Nanobody edits against TPD1 protein homolog 1-like

The binder covers a patch of beta strands and adjoining loops on TPD1 protein homolog 1-like, from Pentapetalae. This surface mixes hydrophobic side chains, exposed backbone and acidic residues. The binder is a 124-residue nanobody, numbered sequentially along its chain rather than by an antibody scheme. All structures and binding outcomes here are computed predictions, with no measured affinities behind them.

Target sequence: MNRIGGECSKDDVAIYQGPTEPLPDGVPTYTVQILNVCASDCSISDIHVSCGWFSSARLVNPSVFRRIYYDDCLVNDGNALGPGDGISFQYANSFPYPLSVSAVSC

Starting nanobody: QVQLVESGGGLVQAGGSLRLSCAASRRSSDLFGMAWFRQAPGKEREFVAKIFWVVGKATYGDSVKGRFTISRDKGKNTVYLQMDSLKPEDTAVYYCAAVTVYYTGKLGRNFDYWGQGTQVTVSS

In silico complex, binder last:
């Protein structure tokens, strides 16, 4: 009995990342999409992402995505992504950060 | 700016089928999600279906689950709504909606770009 309120796992959260138009000074920019892809209509909260020393030359809305500790980024301020929900944001850095889901709550 | 052009509406008998299309003017890589909404006269706009563009994962409103199917063709920048087992209560103007990856925040059921709508009339 590991989860209260439903069944889900970090595999029910998908991360997509790809390059977008760079900043005017040439700094690369990346778009990140983090999606609830749960087939059974689960609501998923407290989503954490392994993100290293994530940093952006362009401000990322901290209620959407922010690093709270080394290699620990919080999605959507910990609030639930309901069935069919997702978030999107852009960041700027000279290289793309490897991003993977590290923890979720159901 | 995204321009959305709906097509495929018309008159159909109850129990019949209809397929709506919506072409987006923006590159496939710019789209985050697309959706269909509908509005009957004197009623509030109702969510019908949405699809995540990158993964093709669909979500449906309760009144259409099992009868309607949303899909997309990335090559044509187009979303479709296959409507089966149509009922007179499905009569409405159907609107296509979209949101781009430049949207910062939660997708939900809020969309930034809207088509002008296409009429669907289901006769009994």
């Amino acid at each position: 009995m590991n989860r209260i309120g439903g069944e889900c796992s970090k595999d029910d959260v998908a991360i997509y990342q790809g390059p977008t138009e760079p900043l005017p000074d040439g700094v690369p920019t990346y778009t990140v999409q983090i999606l609830n892809v749960c087939a059974s209509d689960c609501s998923i909260s407290d989503i954490h992402v392994s993100c290293g020393w994530f940093s952006s030359a362009r401000l990322v809305n901290p209620s959407v995505f922010r690093r709270i500790y080394y290699d620990d980024c919080l999605v959507n301020d910990g609030n639930a992504l309901g069935p069919g929900d997702g978030i999107s944001f852009q960041y700027a850095n000279s290289f793309p950060y490897p991003l993977s889901v590290s923890a979720v709550s159901c | 700016q995204v321009q959305l052009v709906e097509s495929g509406g018309g008159l159909v008998q109850a129990g019949g089928s209809l397929r709506l299309s919506c072409a987006a003017s923006r590159r496939s890589s710019d789209l985050f999600g697309m959706a269909w909404f509908r509005q009957a006269p004197g009623k509030e706009r109702e969510f019908v279906a949405k699809i995540f563009w990158v993964v093709g994962k669909a979500t449906y409103g309760d009144s259409v689950k099992g009868r309607f199917t949303i899909s997309r063709d990335k090559g044509k920048n187009t979303v479709y709504l296959q409507m089966d087992s149509l009922k007179p209560e499905d009569t409405a103007v159907y609107y296509c909606a979209a949101v781009t990856v430049y949207y910062t925040g939660k997708l939900g059921r809020n969309f930034d770009y809207w088509g002008q709508g296409t009429q669907v009339t289901v006769s009994s």

Each mutant is built on the incumbent, the best design so far, and compared with it.

The first mutant carries F32->L in CDR1, and its predicted interaction loses a great deal of strength against the starting design. The binder's F32 lies across target Q33, L35, G86, I87 and S88, whereas the leucine version finds no reliable pose. A broad, flat ring probably covers these strands in a way a smaller, branched side chain cannot.

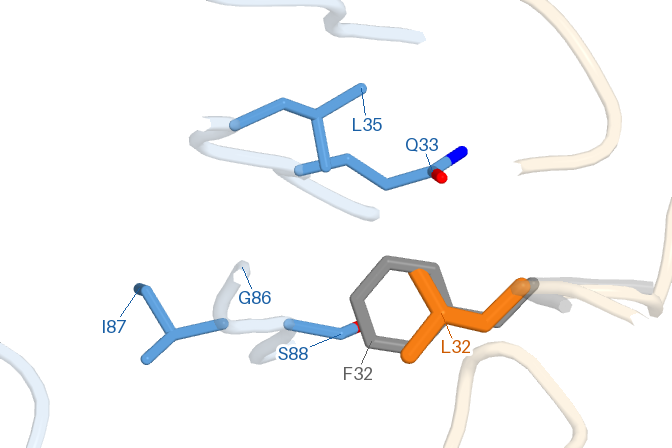
F32->L overlaid on the earlier pose, with the old side chain gray, the new one orange, and target Q33, L35, G86, I87 and S88 blue. The close-ups each come from a single predicted structure, whose polar contacts are dashed; the description keeps to bonds found in a majority of the models.

Computationally, the mutant carrying L107->S in CDR3 binds far less favorably than the incumbent. The binder's L107 makes a backbone-to-backbone hydrogen bond with target G86, and the mutant cannot be placed with confidence. Serine could form the same bond, so the contact does not explain the loss; leucine may help hold the loop's shape.

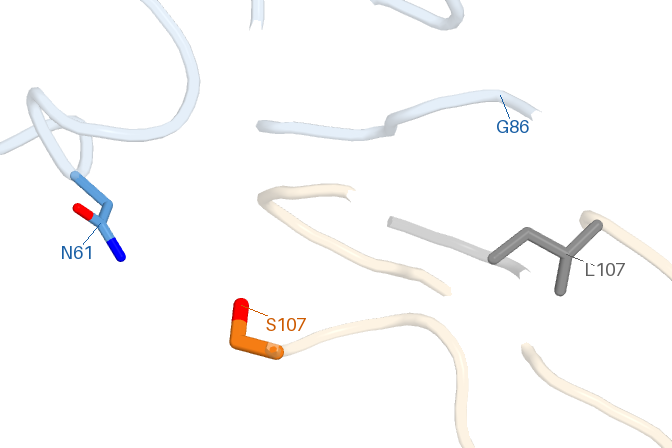
L107->S overlaid on the earlier pose, with target N61 and G86.

Next come V101->P and Y102->D in CDR3, together giving a far looser predicted binder. V101 rests on target T31 and hydrogen-bonds through its backbone to S88 and Q90, while binder Y102 grazes target T20 and Q90. The mutant's pose is uncertain. Proline removes a backbone donor and aspartate adds charge, and either could be responsible.

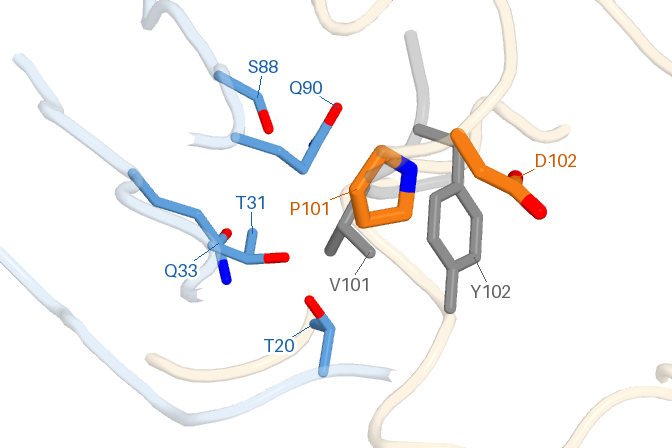
V101->P and Y102->D overlaid on the earlier pose, with target T20, T31, Q33, S88 and Q90.

In the next mutant, V101->I boosts predicted binding. Isoleucine keeps valine's contacts, reaches target T20 and adds a backbone hydrogen bond to T31, while binder Y103 gains one to target Q90. The extra carbon seems to fill space while preserving the beta-branched shape that suits a strand. This mutant becomes the incumbent.

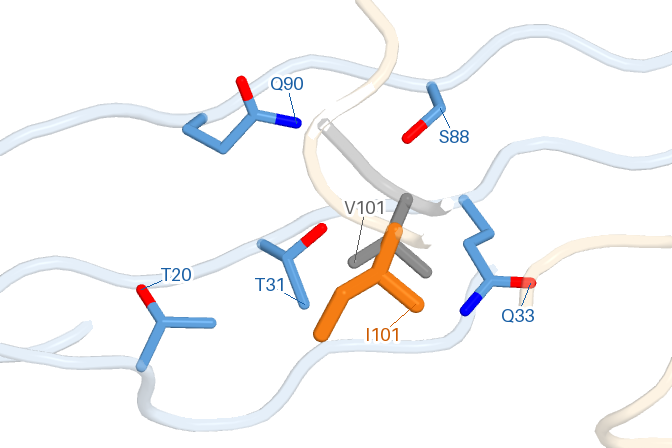
V101->I with target T20, T31, Q33, S88 and Q90.

With Y102->E, the binder is expected to bind much less tightly. The tyrosine in the incumbent leans on target T20, but glutamate only brushes Q90. Binder I101, Y103 and T104 all lose hydrogen bonds to target Q90, suggesting that the ring steadies this whole stretch of CDR3.

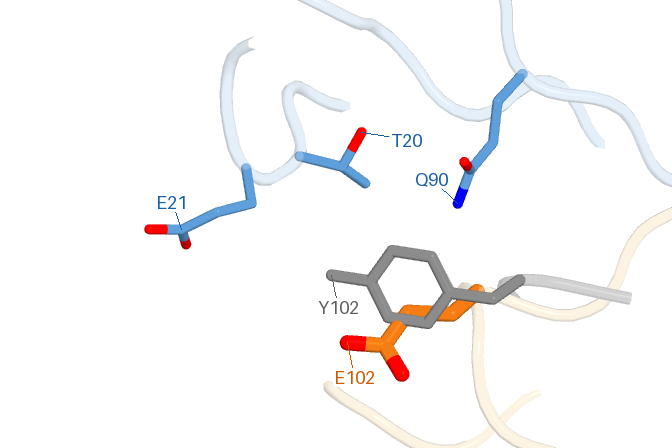
Y102->E with target T20, E21 and Q90.

For F52->L in CDR2, the prediction is enhanced binding. Phenylalanine touches target L35, G84, D85 and G86; leucine keeps only L35 and G84. Meanwhile binder K57 gains a salt bridge to target D41, and binder T59 and F32 pick up target P83 and G86 respectively. The smaller side chain may let CDR2 settle better, although the backbone bonds from binder I101 to target T31 and binder Y103 to target Q90 disappear. The edit is carried forward.

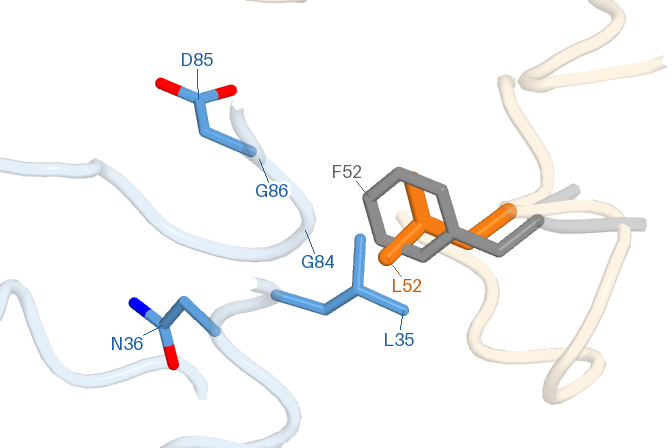
F52->L with target L35, N36, G84, D85 and G86.

The modelled interaction of the K50->Y mutant is far weaker than the incumbent's. In CDR2, K50 forms a salt bridge with target D85 and hydrogen-bonds to the backbone of G84. Tyrosine yields no dependable pose, plausibly because a bulky neutral ring cannot replace a charged amine against this acidic loop.

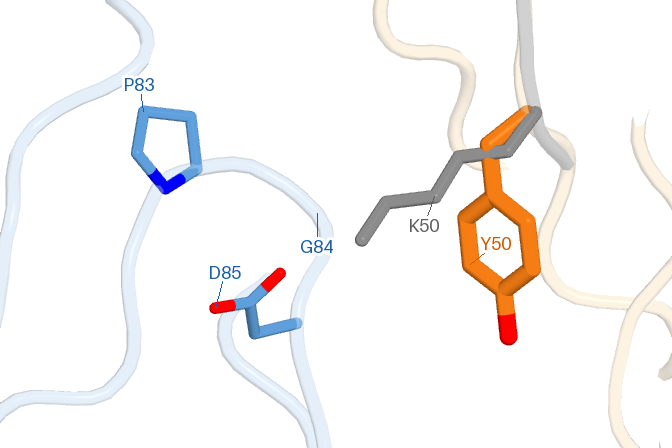
K50->Y overlaid on the earlier pose, with target P83, G84 and D85.

In the computation, V55->M in CDR2 compares very unfavorably with the incumbent. Valine sits against target Y16 and L35; methionine keeps Y16 but trades L35 for V37. A longer, more flexible chain may fit this hydrophobic patch less snugly.

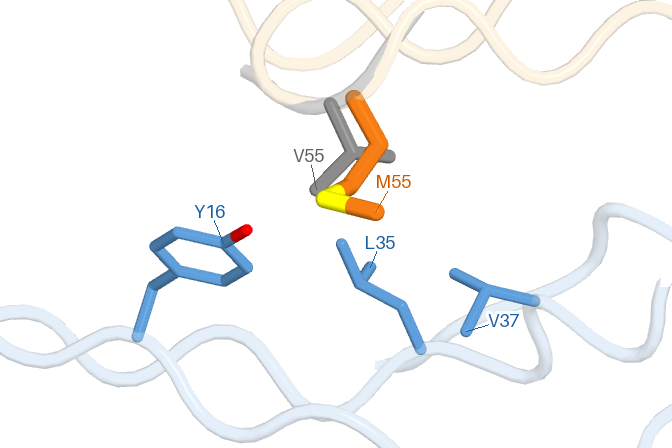
V55->M with target Y16, L35 and V37.

The pair K50->R and L107->R makes a much looser binder in the prediction. With no trustworthy pose, neither the binder's salt bridge from position 50 to target D85 nor its backbone bond from 107 to G86 can be confirmed. Arginine preserves the charge at 50, but the accompanying edit prevents judging it alone.

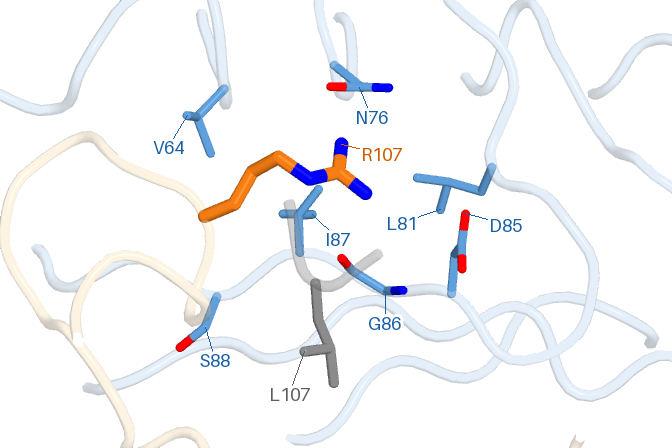
L107->R overlaid on the earlier pose, with target residues including L81, D85, G86 and I87.

Together, L107->H and G108->R sharply reduce predicted binding. In the incumbent, L107 bonds to the backbone of target G86 and binder G108 only skims target D85; the mutant's placement is unresolved. Losing leucine or crowding the glycine's position could each disturb CDR3.

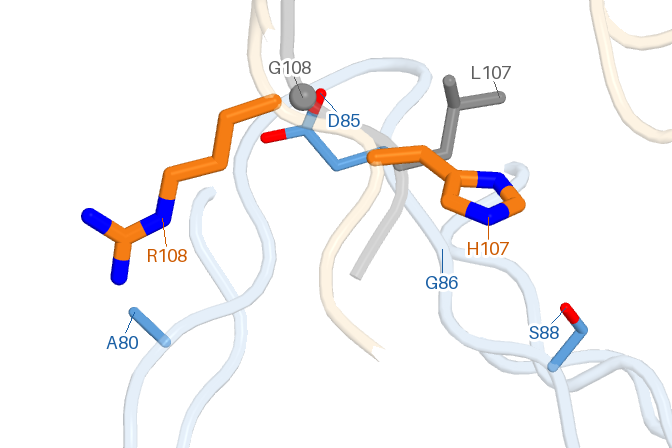
L107->H and G108->R with target A80, D85, G86 and S88.

With Y103->G and K106->V in CDR3, the binder is expected to bind more tightly. Position 103 hardly meets target S88 before or after. Valine at 106 stays against target L81 and D85 but gives up lysine's salt bridge to D85, hydrogen bond to A80 and contact with I87.

Elsewhere, binder K50 gains a hydrogen bond to the target's P83 backbone, and binder I101 and Y102 reach target Q33 and Q90 respectively. Binder F32 loses target I87 and S88, and binder K57 its bond to target C38. The loop may sit better overall, but neither edit can be credited alone. Both enter the incumbent.

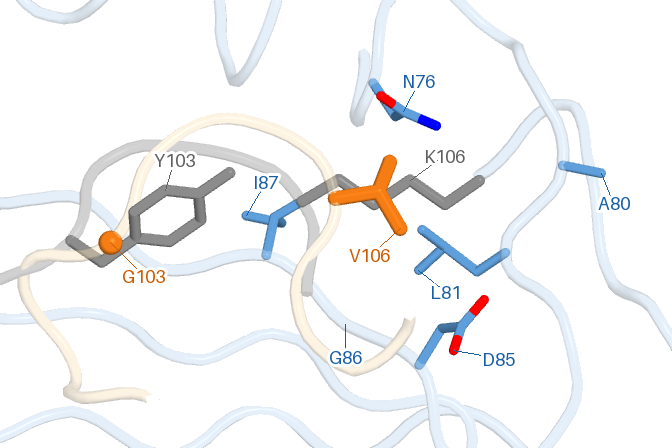
K106->V and Y103->G with target residues including A80, L81, D85 and I87.

The F32->Y mutant loses much of the incumbent's predicted strength. Tyrosine keeps target L35 and hydrogen-bonds to the G86 backbone, but no longer packs against Q33 or G86. Accommodating the hydroxyl probably shifts the ring, so this site seems to need more than aromatic character.

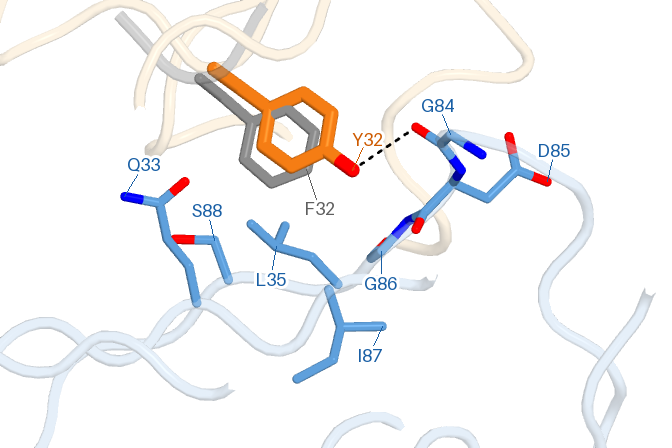
F32->Y with target residues including Q33, L35 and G86.

Computationally, the mutant carrying V55->I and G108->S binds less favorably than the incumbent. Isoleucine extends from target L35 to Y16 and V37, while serine, like glycine, scarcely touches target D85. Binder F32 regains target I87 and S88, but the salt bridge from binder K57 to target D41 and the contact of binder I101 with target Q33 vanish. Those losses may outweigh the added packing; the edits' separate effects are unknown.

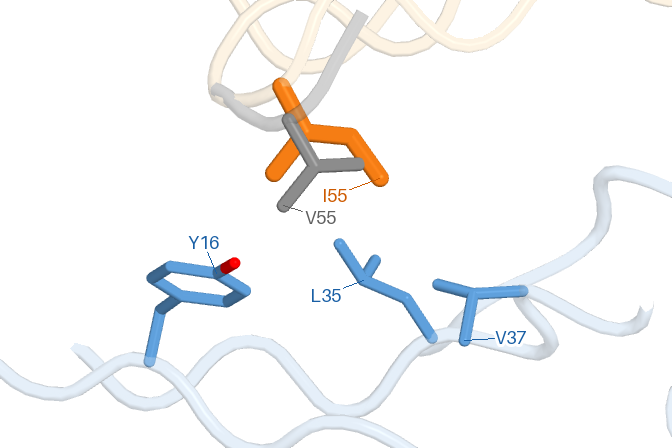
V55->I with target Y16, L35 and V37.

The next edit is R109->E in CDR3, and the mutant is predicted to be about as tight a binder as the incumbent. Arginine's salt bridge with target D85 gives way to two negative charges close together. The contacts do not explain this tolerance, though solvent exposure might soften both attraction and repulsion. The incumbent keeps R109.

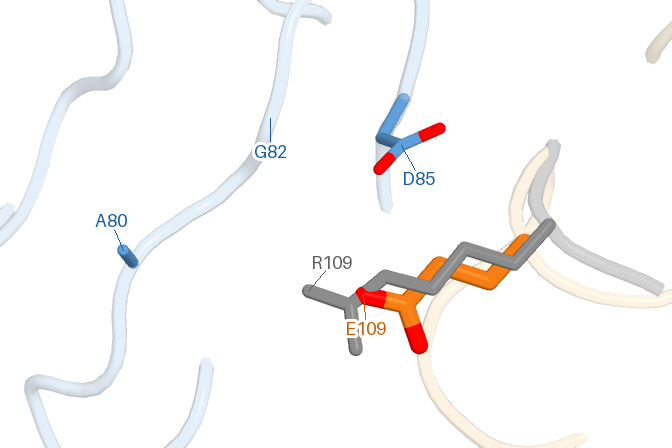
R109->E with target A80, G82 and D85.

In this mutant, L52->G greatly reduces predicted binding. Leucine packs against target L35 and G84, where glycine holds no lasting contact. Binder K50 loses its bond to target P83 and binder V106 leaves target L81 and D85, despite added packing by binder F32 and V55. Position 52 apparently needs some bulk, with leucine fitting better than phenylalanine.

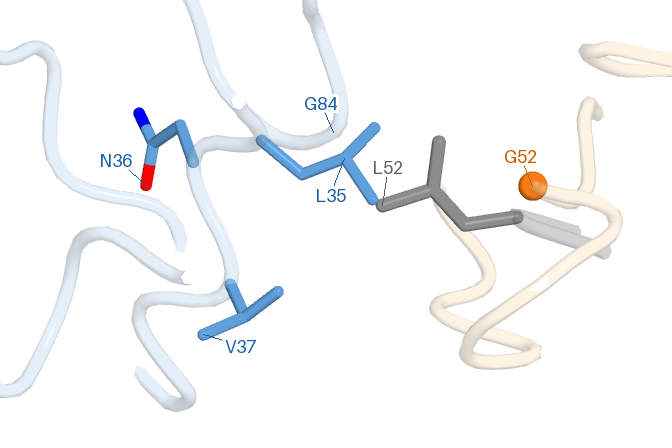
L52->G with target L35, N36, V37 and G84.

With V54->P in CDR2, binding is expected to be far weaker. Both residues touch target Y16, but neighboring binder V55 loses target L35, while binder L107 gains target S88. Proline's constrained backbone may reshape the CDR2 tip.

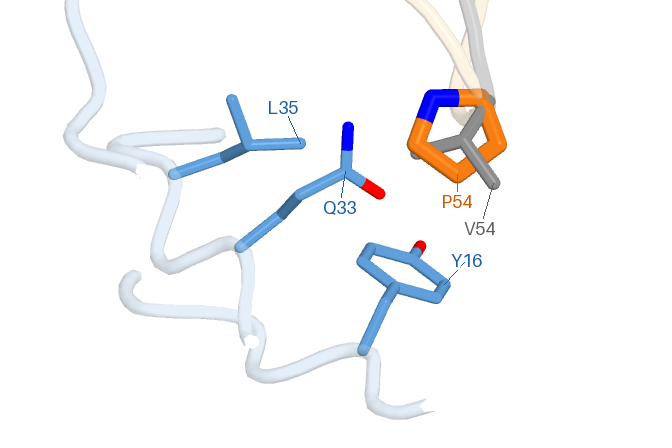
V54->P with target Y16, Q33 and L35.

The best design overall combines V101->I, F52->L, Y103->G and K106->V. It is predicted to bind far better than the start, with a confidently modelled interface.

Final nanobody: QVQLVESGGGLVQAGGSLRLSCAASRRSSDLFGMAWFRQAPGKEREFVAKILWVVGKATYGDSVKGRFTISRDKGKNTVYLQMDSLKPEDTAVYYCAAVTIYGTGVLGRNFDYWGQGTQVTVSS

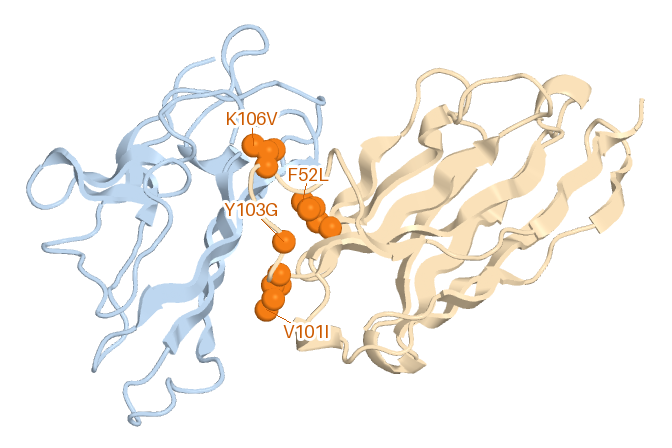
The final complex, with the target pale blue, the binder pale orange and the side chains that differ from the start as orange spheres.

For this target, the predictions favor closely fitted hydrophobic side chains around its L35: phenylalanine at binder position 32, leucine at 52 and valine at 55, with V54 against target Y16. In CDR3 they favor isoleucine at 101, tyrosine at 102 and leucine at 107, with the backbone at 101 and 107 bonding to the target's G86 to Q90 strand. G103 and V106 are supported only as a pair.

Among the binder's charges, the predictions favor keeping K50 against target D85 and K57 near target D41, though K57 itself is untested and the charge at 109 matters little. They disfavor leucine or tyrosine at 32, tyrosine at 50, glycine at 52, proline at 54, methionine at 55, glutamate at 102 and serine at 107.